# Reading the interface between a nanobody and a DUF4440 protein

The target is a DUF4440 domain-containing protein from Gammaproteobacteria, possibly a single domain of it, and the starting binder is a 123-residue nanobody. Every structure and binding outcome here is computed, not measured.

Target sequence: MVSHTSKLCLQEAVNAASLQWQDAFNDGDARACAALYEEDAIMHAIPFGIYCGRETIQSFWQQLIKDGFSDITYLNTNIKVINEQQAVLTANWIMNKASGVIHKEMWVKQDDGSVKLSEDHFEAV

Starting nanobody: QVQLQESGGGLVQAGGSLRLSCTASGRTSGVYIVGWFRQAPGKDREFVAAINLTFGSTDNAGSVKGRFTISRDNAKNTVYLQMNSLKPEDTAVYYCAAGGRLLGYGPDDYDYWGQGTQVTVSS

A model of the two together, with the target as the first chain:
């Protein structure tokens, strides 16, 4: 098996999942956003706090959507494959009324072949 | 569309306390950040503190950390700046500002401004 091929497949899956998350947020669908996190994921949302678990993360995104924040786009996205199961995404992001950086999105391959976030560390500026 | 009115300024001795109030009126939908800035004579307007109305998080300039606390009363559409352990260098006109961004550290991040209230700290 070629390690290069496995790396490309994981990068493509993470890129697709990241776009899926962005589309869900921009559609105002906090449940769909949260579905891309592992059940026990940890989100560090600077400066707002630490949010543990899929349900709490959903509530965070729901509140932001309710307050009219929308139109998120990632810029300068970089996806670094760590191993066959894990990749780290970094980027900048902008939306209608906020901007910031993604310090670390840890994307983890699931048993069914999909990818989900185990850790999401971002900062609004 | 949003009107901001500061109050609570005045003359105080060094080491004393004041509480500033900023009351919003008009159409406040779409306001998610409220901040305090100050301007001493001959100086630029500088950031003092801000509160995010979506999540309740606050931030303070380094020069006032531990001495100033920003808080809010949503029922009164009012944001407060509690100023303790005041020093002569805190003397300035204090301005309340509001905007629709999630965070704001510079004047350009804010859309609405009050007229200002004078705080004078004597030795």

Numbering runs sequentially along each chain, without an antibody scheme.

In the starting model, the nanobody's Tyr32 (CDR1) rests against target Asp67 and Phe69 and hydrogen-bonds to the Asp67 backbone. In CDR2, Thr54 also hydrogen-bonds to Asp67, Ser57 touches target Phe48, and Phe55 lies between Phe48, on a strand, and the helical Phe60, Gln63 and Leu64. In CDR3, Leu102 nestles among target Phe48, Leu64, Phe69 and Ala98, its backbone bonded to that of Lys97. Leu103 covers target Pro47, Phe48, Ala124 and Val125.

Each mutant carries one nanobody swap and is compared with the template, the best design so far.

## 1. L103G

With L103G, predicted affinity falls. Leu103 covers a nonpolar patch around target Pro47 and Phe48, and glycine has no side chain to take its place. The mutant cannot be docked with confidence, plausibly because that cover is gone and the loop is more flexible.

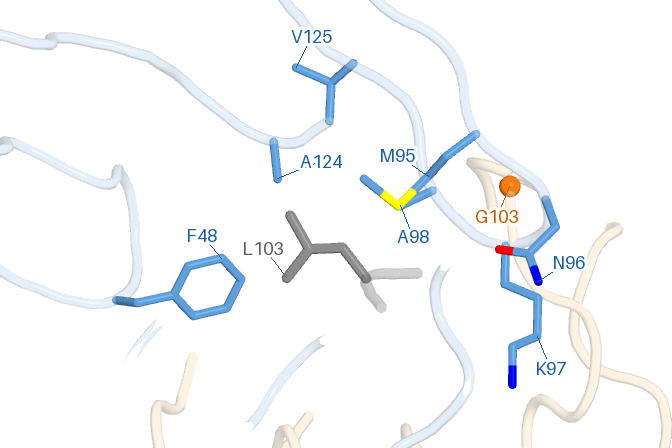
L103G overlaid on the template's pose near target Phe48, Ala124 and Val125, with the old side chain gray, the new residue orange and target residues blue. Here and below, any dashes link polar atoms that lie close in one sampled model; only those that persist from model to model count as bonds in the text.

## 2. R101F

R101F brings a predicted loss. Arg101 in CDR3 only grazes target Phe69, Lys97, Ala98, Ser99 and Val125, yet the mutant has no reliable pose. Such faint contacts explain little, though a flexible, polar side chain may suit this edge better than a rigid ring.

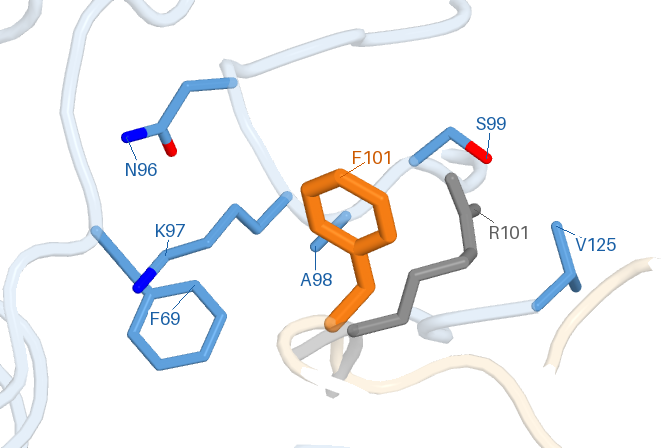
R101F superimposed on the template's pose beside target Lys97, Ala98 and Ser99.

## 3. F55D

Predicted affinity drops with F55D. The Phe55 ring sits among target Phe48, Phe60, Gln63 and Leu64, whereas the aspartate mutant finds no dependable placement. Burying a small, charged group on this mostly oily surface is probably costly.

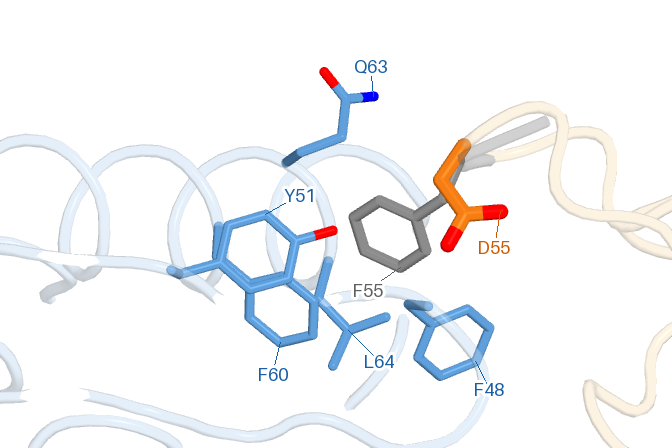
F55D laid onto the template's pose among target Phe48, Phe60, Gln63 and Leu64.

## 4. T54K

T54K yields a large predicted gain and becomes the template. Thr54's hydrogen bond to target Asp67 disappears, and the lysine merely brushes Gln63 and Asp67. Nanobody Tyr32 shifts its hydrogen bond from the Asp67 backbone to the side chain and reaches Leu64, while Ser57 loses target Phe48 and Leu102 loses Leu64. A positive charge near Asp67 may help, but the contacts do not clearly account for so large a change.

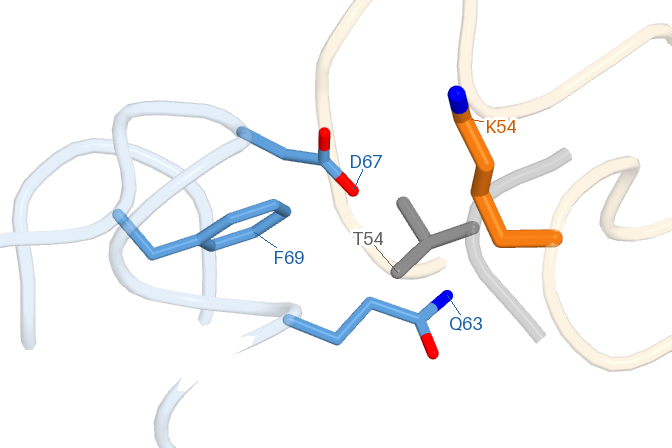
T54K beside target Gln63, Asp67 and Phe69.

## 5. K54I

On this template, K54I lowers predicted affinity sharply. The lysine's light touch on target Gln63 and Asp67 gives way to an uncertain binding pose. Losing the charge may matter in this background, although the contacts offer little evidence.

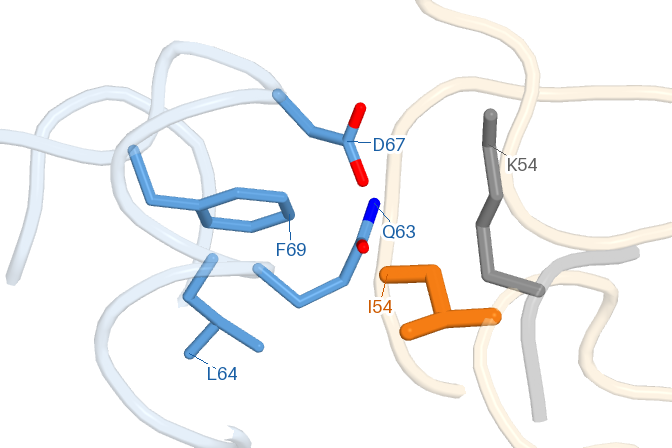
K54I near target Gln63, Leu64, Asp67 and Phe69.

## 6. L103W

Predicted affinity rises with L103W, which joins Lys54 in the template. Tryptophan keeps leucine's contacts with target Pro47, Phe48 and Ala124 but gives up Val125. In CDR2, Asn52 and Ser57 now meet Phe48 and Lys54 settles against Gln63, while Tyr32 in CDR1 leaves Leu64. Broad aromatic rings pair well with proline and phenylalanine, and this one may help seat the whole nanobody.

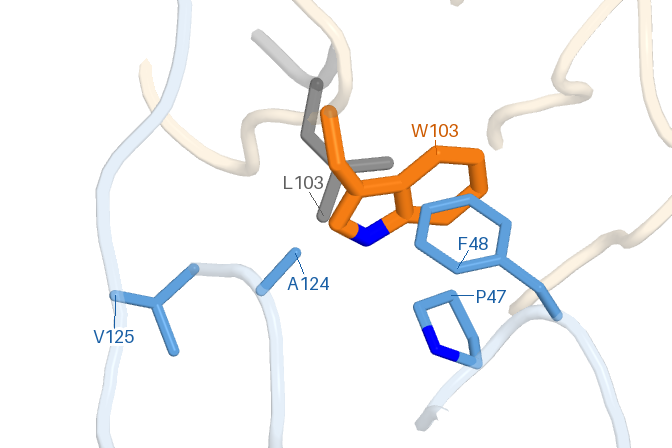
L103W against target Pro47, Phe48, Ala124 and Val125.

## 7. L102I

L102I causes a large predicted loss. Like leucine, isoleucine touches target Phe48, Leu64, Phe69 and Ala98 and keeps the backbone hydrogen bond to Lys97, so the contacts leave the result unexplained. Branching closer to the backbone may strain the loop or fill the pocket less snugly.

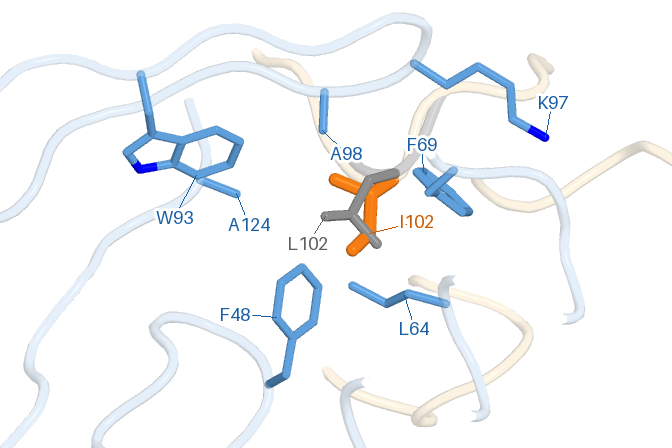
L102I among target Phe48, Leu64, Phe69, Lys97 and Ala98.

## 8. W103G

W103G sends predicted affinity far down. The ring covering target Pro47, Phe48 and Ala124 is removed, and no convincing pose remains. Glycine has now fared worse than both leucine and tryptophan, suggesting that this patch needs nonpolar bulk.

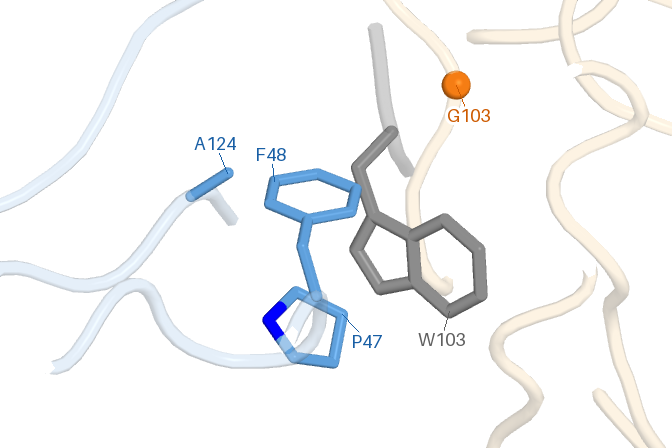
W103G overlaid on the template's pose at target Pro47, Phe48 and Ala124.

## 9. G100L

G100L leaves predicted affinity essentially unchanged, and the template keeps glycine. Either residue at this CDR3 position only skirts target Phe69 and Lys97. Added hydrophobic bulk seems to earn nothing when it has no surface to rest on.

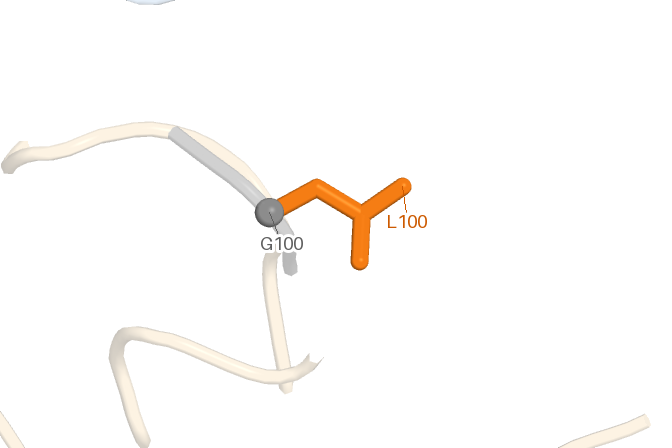
G100L, with no target residue close enough to be drawn.

## 10. F55T

The outcome of F55T is a steep predicted loss. In this template Phe55 spans target Phe48, Phe60 and Leu64, but threonine reaches only Phe48, and neighboring Lys54 slips off Gln63. Threonine is uncharged, so the trouble with aspartate was probably not charge alone: both are too small to bridge strand and helix.

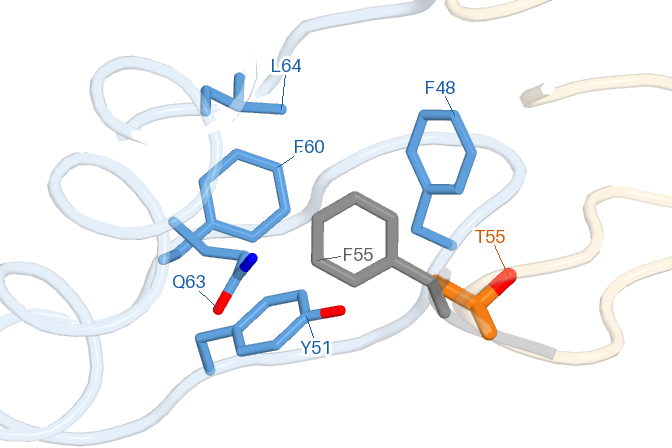
F55T near target Phe48, Phe60, Gln63 and Leu64.

## 11. K54F

With K54F, predicted affinity falls a long way. Lys54 by now lies along target Gln63 and forms a salt bridge with Asp67. Phenylalanine keeps only Gln63, and Tyr32's hydrogen bond returns to the Asp67 backbone. The likely problem is giving up the salt bridge with no new packing in exchange.

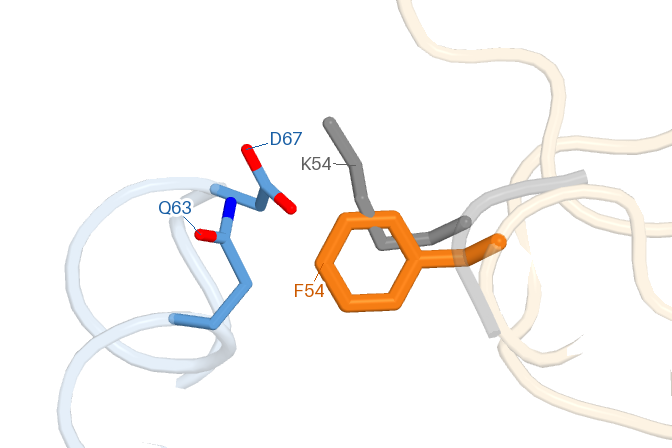
K54F beside target Gln63 and Asp67.

## 12. R101D

R101D produces a large predicted loss. In the current template, Arg101 lies against target Lys97 and Ala98 and hydrogen-bonds to Ser99, while the mutant's placement is unreliable. Neither aspartate nor phenylalanine offers arginine's long reach and hydrogen-bond donors, which may explain both results.

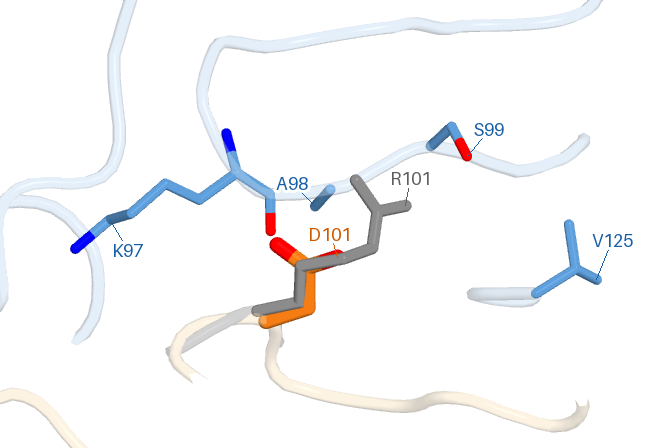
R101D superimposed on the template's pose near target Lys97, Ala98 and Ser99.

## 13. S57I

Predicted affinity falls heavily with S57I. Ser57 sits against target Phe48, and with isoleucine the complex is no longer modelled confidently. A hydrophobic residue might seem a natural partner for that ring, but there may be room only for a small one.

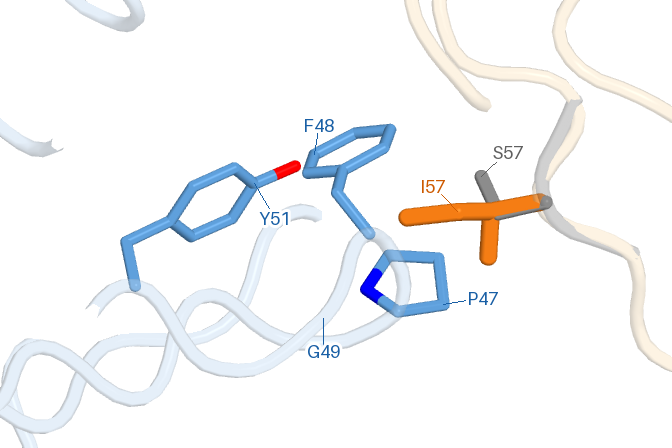
S57I laid onto the template's pose by target Pro47, Phe48, Gly49 and Tyr51.

## 14. G104V

G104V leads to a marked predicted loss. Gly104 hardly meets target Val125, so direct contact does little to explain why the mutant lacks a credible pose. Glycine permits backbone angles that valine resists, and CDR3 may need them to position Trp103.

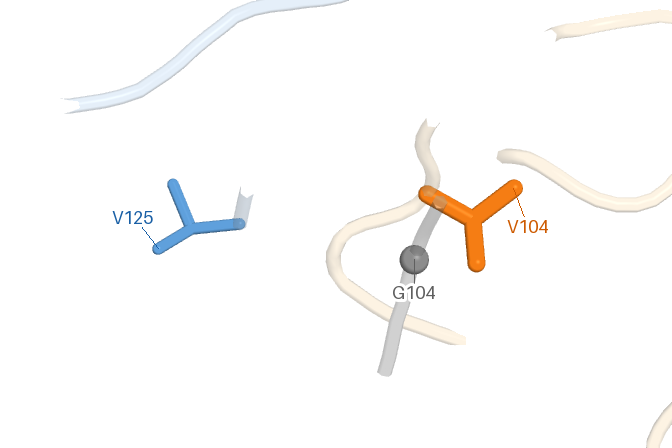
G104V overlaid on the template's pose next to target Val125.

## 15. K54I

Made on the template containing Trp103, K54I raises predicted affinity and is carried forward. Isoleucine gives up the salt bridge but fits against target Gln63, Asp67 and Phe69, and Tyr32's hydrogen bond moves to the Asp67 backbone. Unlike phenylalanine, it appears to repay the lost charge with broader packing.

The same swap gave a large predicted loss in mutant 5, and the two templates differ only at position 103. Perhaps Trp103 steadies the pose enough for isoleucine to find its niche. An edit's value can depend on a residue in another loop.

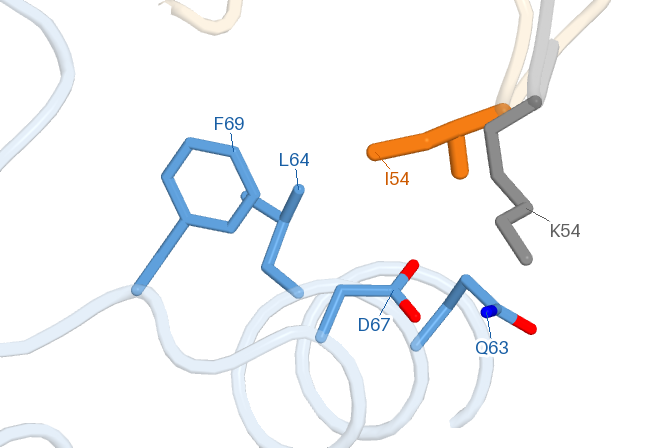
K54I alongside target Gln63, Leu64, Asp67 and Phe69.

## 16. W103R

W103R ends in a large predicted loss. Tryptophan's contacts with target Pro47, Phe48 and Ala124 give way to a pose that cannot be trusted. Arginine is large but charged, so this patch apparently needs a nonpolar surface as well as size.

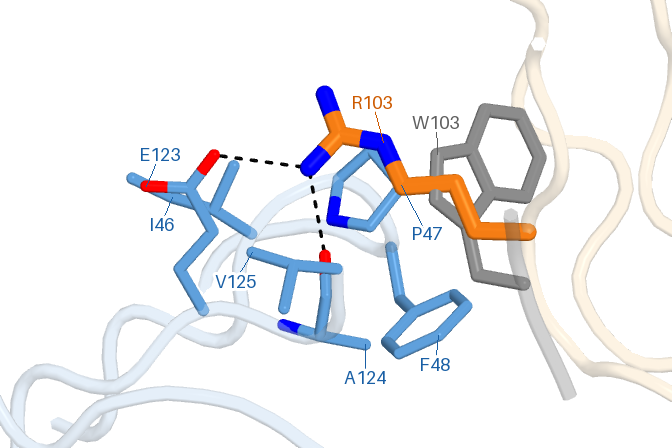
W103R superimposed on the template's pose near target Pro47, Phe48, Glu123 and Ala124.

## The final design

The best design overall is mutant 15, which is T54I + L103W relative to the start. Its interface is modelled with confidence, and its predicted affinity is far higher than the starting nanobody's.

Final nanobody: QVQLQESGGGLVQAGGSLRLSCTASGRTSGVYIVGWFRQAPGKDREFVAAINLIFGSTDNAGSVKGRFTISRDNAKNTVYLQMNSLKPEDTAVYYCAAGGRLWGYGPDDYDYWGQGTQVTVSS

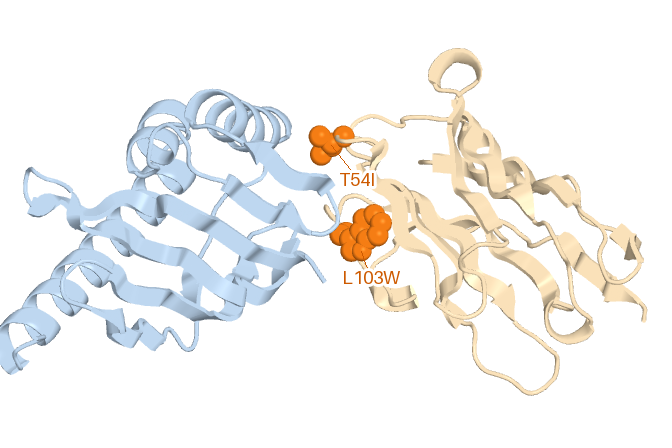
The final complex, with the target pale blue, the nanobody pale orange and the side chains that differ from the start as orange spheres.

## What this target wants

The predictions favor a hydrophobic core built around target Phe48. On the nanobody, that means an aromatic ring at 55 reaching across to the helix, leucine rather than isoleucine at 102, and a large nonpolar residue at 103, where tryptophan does best of those tried.

At the rim, they favor Arg101 bonding to target Ser99, a small Ser57 and a flexible Gly104. Tyr32 hydrogen-bonds to target Asp67 in every template, though it is never itself swapped. Position 54 depends on context: lysine is preferred with Leu103, and isoleucine once Trp103 is present.

The models argue against shrinking or charging the side chains at 55 and 103, placing phenylalanine at 54 or 101, putting aspartate at 101, and adding branched bulk at 57 or 104. Leucine at 100 is tolerated but brings no predicted gain.